# A nanobody against a MerR-type helix-turn-helix protein

A phenylalanine at the end of a helix, next to a second phenylalanine and just ahead of a short loop, was the landmark of this site. It belonged to an HTH merR-type domain-containing protein from unclassified Candidatus Dependentiae, and the binder was a 122-residue nanobody. All structures and binding outcomes here were computed rather than measured, and may be mistaken.

Target sequence, possibly one domain of the protein: MAQWLIKEISDLTKVSVRMLHHYDKLGLLKPSVRASNNYRYYSEQDLAKLQQIIALKFFGFGLGQIKNILQKN

Starting nanobody: QVQLQESGGGLVQAGGSLRLSCAKSGRPESEARAGWFRQAPGKEREFVAAIKWSDGRINYADSVKGRFTILRDKGMNTAYLQMNSLEPEDTAVYYCAAHTKLPGKKISKFFWGQGTQVTVSS

Modelled complex:
Amino acid sequence: MAQWLIKEISDLTKVSVRMLHHYDKLGLLKPSVRASNNYRYYSEQDLAKLQQIIALKFFGFGLGQIKNILQKN
Amino acid sequence: QVQLQESGGGLVQAGGSLRLSCAKSGRPESEARAGWFRQAPGKEREFVAAIKWSDGRINYADSVKGRFTILRDKGMNTAYLQMNSLEPEDTAVYYCAAHTKLPGKKISKFFWGQGTQVTVSS
């Protein structure tokens, strides 16, 4: 299964590492995979969620609204 | 790769209605979203409405809530914007937008239509 460190998913999606930390702190998106080396990784599900966050920001939603929308999945 | 074609714009008197259509080429994936933006003369493009293709969840800009309705027809791969109670301030070029993955790709991209003019006369 594909997994990404924060810098890797940042490079892939063009969302800054600072913004990804912000999403983690808000509980909007967290790296959901813990590896045996104690590093945390983003899963394929996490990437899909990040792309939905990107889409909803593009369509004019604030982060609070996005969190509510994604929690109603 | 993905082509969006808007139709349904035109001239209408205040209080009237129009329905915009946006036909999308290709098959939408489960996380795809479509929506509309508009740009009035001298203003920045602003969000109007969006719909998640798979489940039909909808979001509107506050300025159009209660007057506009976004719909999708999965079989026709088409999104619609029903615009009721139109006001002169709704005059703008309306653009369809989509956010979707291409086949075999992990990263979604944004696609835009060419725009359709809506003019609301008082």

Numbering runs sequentially along each chain, not by an antibody scheme. In the starting model, the landmark, target Phe59, was surrounded by the binder's Arg33, Phe37, Phe47, Ala50 and Ala97. Its neighbor Phe58 met binder Phe37, Phe110 and Trp112, while CDR3 ran past the target's Gln51 toward Leu12 and Leu47.

## Round 1: K106L+S108R

With K106L+S108R, the nanobody scored above the starting design. Both CDR3 positions kept their backbone hydrogen bonds to target Gln51. Leu106 added packing against the target's Trp4 and Leu47, a greasy patch that plausibly suited leucine better than lysine, and Arg108 now lay against Gln51. Either edit could have supplied the gain, and both were carried forward.

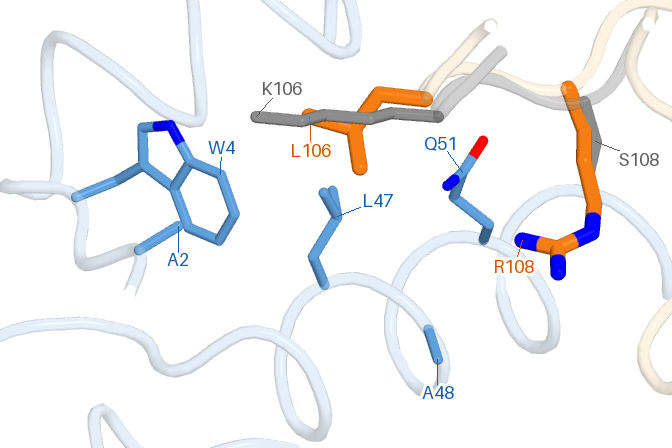
K106L+S108R near target Trp4, Leu47 and Gln51, with old side chains in gray, new ones in orange and target residues in blue. Throughout, dashed lines are the polar contacts of just the one model drawn; some don't hold up in repeat predictions, and the text doesn't count them.

## Round 2: G35E+D55W

G35E+D55W ranked far lower than the best design so far and was dropped. No reliable binding mode emerged. Gly35 in CDR1 had only grazed target Phe59, so a glutamate there may have pushed a charge against the ring. Asp55 in CDR2 had made no lasting contact, and the two effects could not be separated.

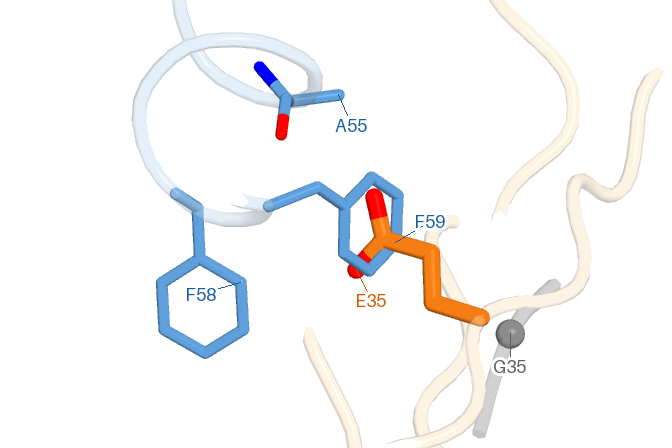
G35E laid onto the earlier design's pose, beside target Ala55, Phe58 and Phe59.

## Round 3: A50I+N59L+I107F

The triple edit A50I+N59L+I107F scored below the best design so far and was not kept. The nanobody docked differently. Ile50 still touched target Phe59, as alanine had, but binder position 59 left the target's Phe61 for Ala55. Phe107 found no stable partner, whereas isoleucine had rested on target Leu12 and Leu47. Larger hydrophobic side chains may have disturbed an already close fit.

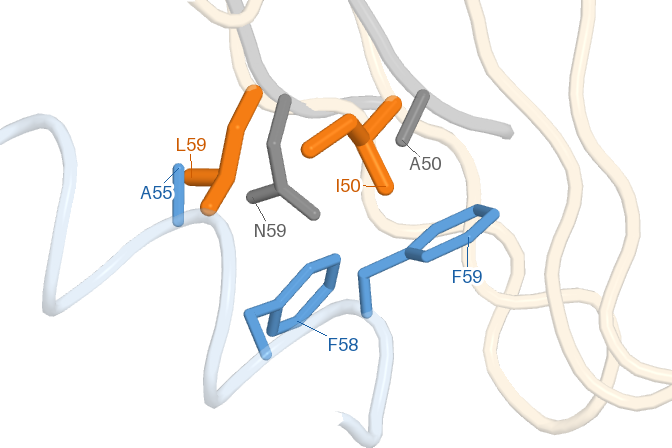
N59L and A50I near target Ala55, Phe58 and Phe59, with the old binder laid onto the new pose.

## Round 4: G35Y+N59P+L106M

G35Y+N59P+L106M fell far below the best design so far and was discarded. The model could not place the binder with confidence. Tyrosine may have been too bulky beside target Phe59, and proline may have distorted the CDR2 strand where asparagine had met target Phe61. Methionine, replacing the leucine on target Trp4 and Leu47, was chemically the mildest edit, but none was tested alone.

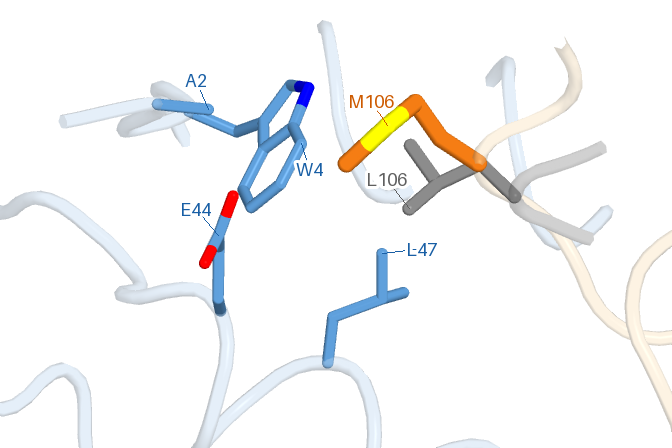
L106M near target Trp4, Glu44 and Leu47.

## Round 5: D55V

On its own, D55V ranked far lower than the best design so far, and aspartate stayed. The complex had no dependable pose, although binder Asp55 had lacked any steady contact with the target. Contacts therefore did not explain the loss. Aspartate often stabilizes tight turns, and it may have helped to shape CDR2.

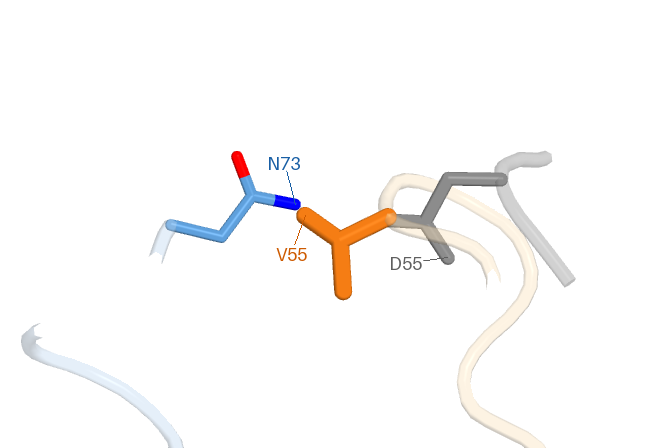
D55V laid onto the earlier design's pose, near target Asn73.

## Round 6: A32T+R33A+R57V

A32T+R33A+R57V scored far above the best design so far and took its place. In CDR1, Thr32 packed against target Gln52 and Ala55, where alanine had made no steady contact. Ala33 gave up the arginine's hydrogen bond to Gln52 and its contact with Leu56, but still touched target Phe59. In CDR2, Arg57 had lain against the target's Lys72, a pairing of like charges, whereas Val57 settled on target Phe61 and Ile69.

Elsewhere, binder Lys52 gained contacts with target Leu56 and Ile69, and Ala97 regained target Phe59. Removing two long, charged side chains probably let the hydrophobic surfaces close together, though no single edit could be credited.

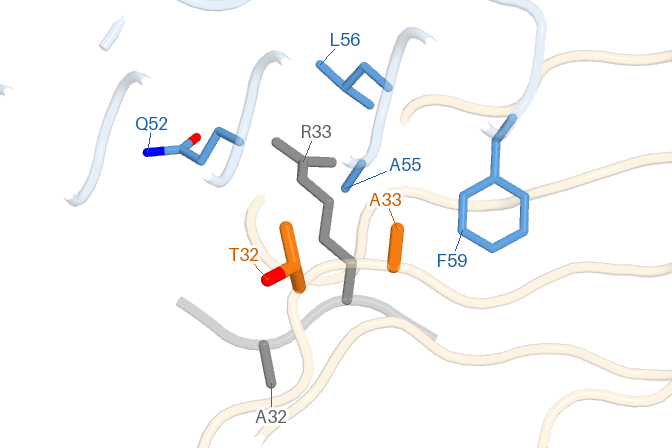
R33A and A32T facing target Gln52, Ala55, Leu56 and Phe59.

## Round 7: N59Y+A97R+F110R

The variant N59Y+A97R+F110R ranked far lower than the best design so far and was set aside. It gave no trustworthy pose. Binder Asn59 had been hydrogen-bonding to the backbone of target Phe59 and Gly60 while touching Phe61, a role hard for tyrosine to copy. Ala97 had touched target Phe59, and Phe110 had covered target Ile54, Ala55 and Phe58. Arginines there would probably have buried charge in the greasiest part of the site.

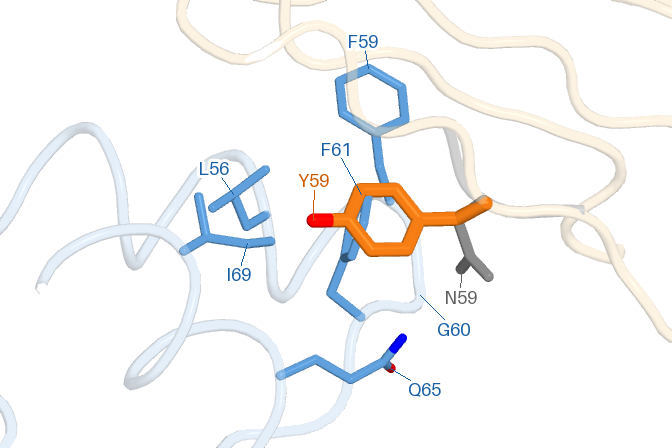
N59Y laid onto the earlier design's pose, near target Phe59, Gly60 and Phe61.

## Round 8: K52E+K101V

K52E+K101V scored about level with the best design so far, which was retained. Glu52 packed on target Leu56 and Ile69 just as lysine had, suggesting that this contact relied on the side chain's carbon stem. Position 101 in CDR3 had no steady partner before or after. Peripheral gains and losses seemed to cancel: binder Ala50 picked up target Phe61, for example, while Phe110 lost target Ile54.

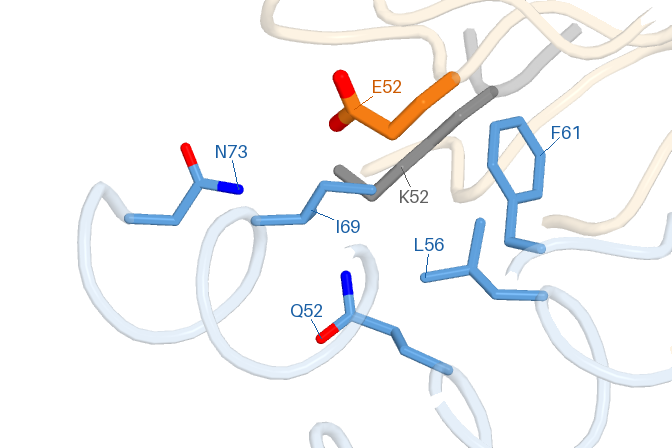
K52E beside target Leu56, Phe61 and Ile69.

## Round 9: H99I

The single edit H99I put the design far below the best design so far and was rejected. The binder no longer had a well-defined placement. His99 in CDR3 had rested against target Gln51 and Ala55. A flat, polar ring may have fitted that shallow, partly polar helix face in a way that branched isoleucine could not.

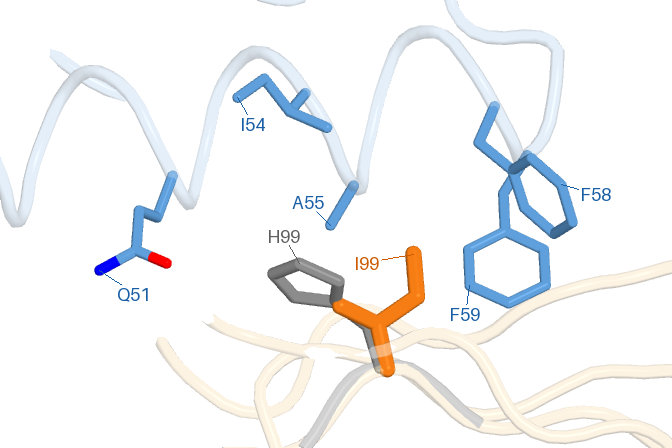
H99I laid onto the earlier design's pose, near target Gln51, Ala55 and Phe58.

## Round 10: K52E+L106F+F110L

K52E+L106F+F110L ranked far lower than the best design so far and went no further. Glu52 kept target Ile69 but lost Leu56. Phe106 lay against target Glu44, without the leucine's packing on Trp4 and Leu47 or its backbone bond to Gln51. Leu110 touched target Phe58 and Phe59 but no longer Ile54 or Ala55, and binder Ile107 lost both its leucine partners. Since K52E had been tolerated in round 8, the loosened CDR3 was the likelier cause.

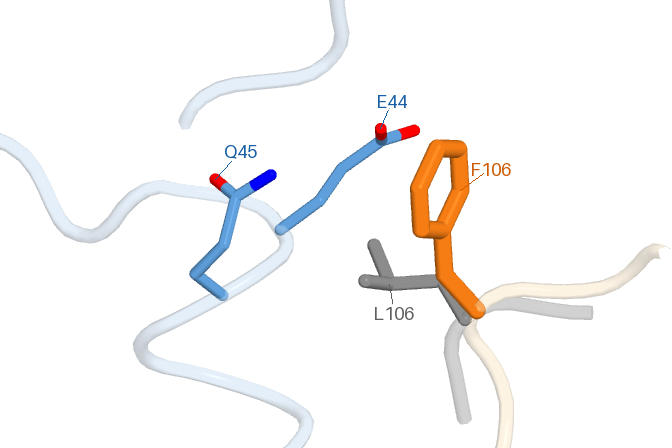
L106F near target Glu44 and Gln45, with the old binder laid onto the new pose.

## Round 11: P103Y

With P103Y, the score dropped far below that of the best design so far, so proline remained. No convincing complex was predicted. Binder Pro103 had made no steady target contact, leaving the contacts silent on the cause. Its rigid ring may have held CDR3 in the shape that presented residues 106 to 110.

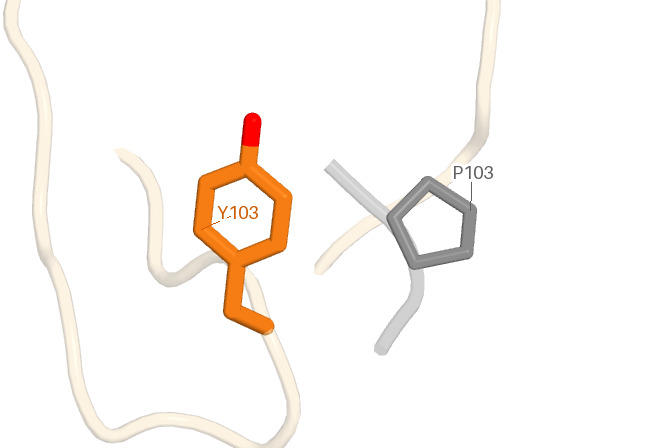
P103Y laid onto the earlier design's pose, with no target residue close enough to be drawn.

## Round 12: F110Y

F110Y scored below the best design so far and was not adopted. Tyr110 kept target Ala55 and Phe58 but lost Ile54, and binder Val57 lost target Phe61. The added hydroxyl may have been awkward on this nonpolar surface, nudging the ring aside. Tyrosine thus shared with the leucine of round 10 a failure to reach Ile54.

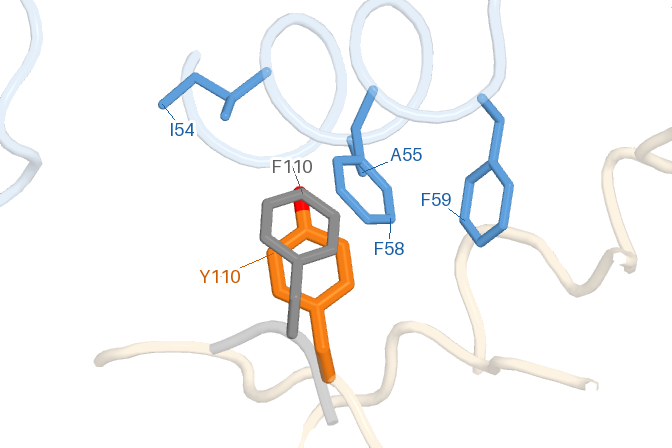
F110Y against target Ile54, Ala55, Phe58 and Phe59.

## Round 13: K52E+S54G

The pair K52E+S54G ranked lower than the best design so far and was left behind. Glu52 held target Leu56 and Ile69 and added Phe61, while binder position 54 had no lasting contact as serine or glycine. These contacts did not account for the decline. Glycine may have made CDR2 too flexible, although a cost from Glu52 could not be excluded.

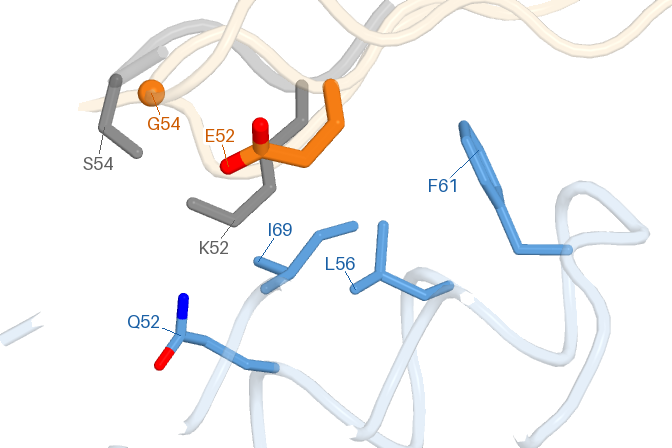
K52E+S54G near target Gln52, Leu56, Phe61 and Ile69.

## Round 14: G35D+D55E

G35D+D55E scored far below the best design so far and was abandoned. The docking was again too uncertain to interpret. Aspartate at binder position 35 would have brought a charge close to target Phe59, while Glu55 lengthened a residue that only brushed target Ile69. Every variant at either position had ranked far lower, but only position 55 had been tested alone.

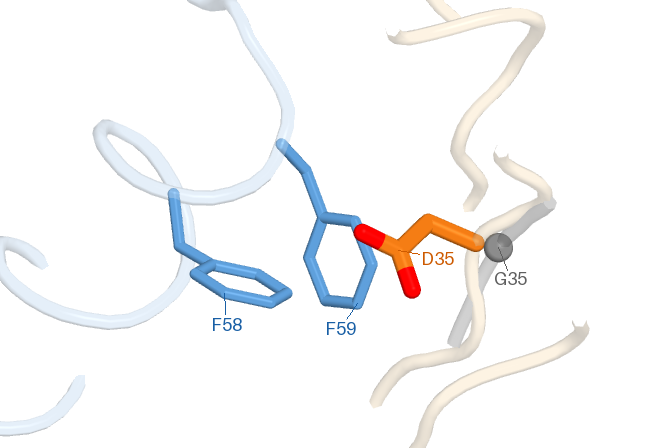
G35D laid onto the earlier design's pose, beside target Phe58 and Phe59.

## Round 15: R108T

R108T ranked lower than the best design so far, and arginine was kept. Thr108 preserved the backbone hydrogen bond and the packing with target Gln51, and even added another hydrogen bond to it. The contacts thus did not explain the result. An exposed hydrogen bond competes with water and can be worth little, and arginine's length or charge may have mattered more.

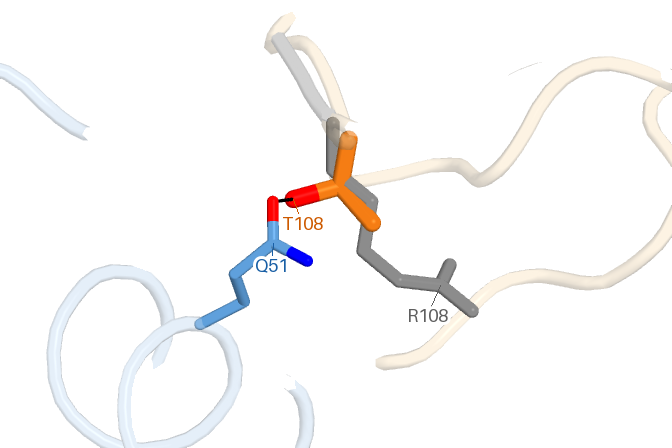
R108T beside target Gln51.

## Round 16: A97V

A97V scored above the best design so far and was carried forward. Ala97, at the base of CDR3, had touched only target Phe59, whereas Val97 reached both Phe58 and Phe59. Its extra methyl groups probably filled a small space beside the rings, without the length or charge of the arginine in round 7.

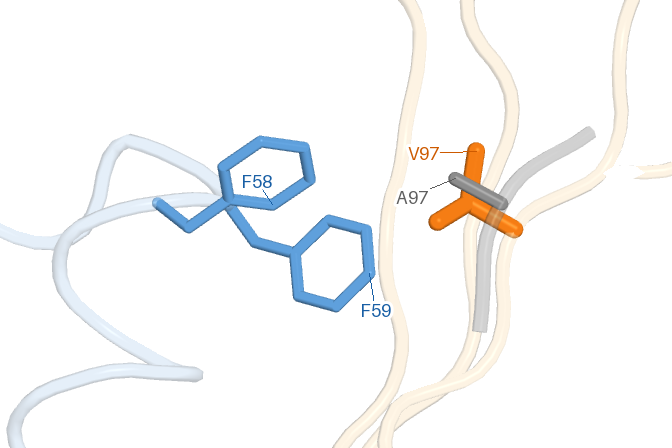
A97V against target Phe58 and Phe59.

## The final design

The best design overall carried A32T+R33A+R57V+A97V+K106L+S108R. It ranked far higher than the start, and its interface was predicted with confidence.

Final sequence: QVQLQESGGGLVQAGGSLRLSCAKSGRPESETAAGWFRQAPGKEREFVAAIKWSDGVINYADSVKGRFTILRDKGMNTAYLQMNSLEPEDTAVYYCVAHTKLPGKLIRKFFWGQGTQVTVSS

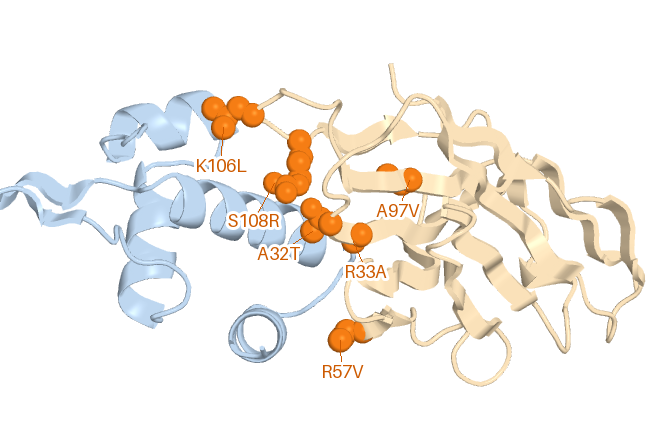
The whole final complex, with the target in pale blue, the binder in pale orange and the side chains that differ from the start as orange spheres.

## What this target wants from a binder

The predictions favored a close, nonpolar enclosure for target Phe58 and Phe59. Binder Phe37, Phe47 and Trp112 supplied aromatic walls, Ala33 and Ala50 left room, and Val97 touched both rings. Phenylalanine was preferred at binder position 110, where it also covered target Ile54 and Ala55.

On one flank, the models favored aliphatic Leu106 and Ile107 against target Trp4, Leu12 and Leu47, with backbone hydrogen bonds to Gln51 and with His99 and Arg108 alongside. On the other, they favored a compact Val57 on target Phe61 and Ile69, the carbon stem of Lys52 on Leu56 and Ile69, and Asn59 bonded to the target backbone. Small, uncharged Thr32 lay against the helix between them.

The predictions argued against charge or large side chains near the paired phenylalanines, including at Gly35, and against aromatic replacements at 106 and 107, though this evidence came from combined edits. They also favored leaving binder Asp55 and Pro103 alone, since replacing either was enough to lose the predicted pose despite their having little or no contact with the target.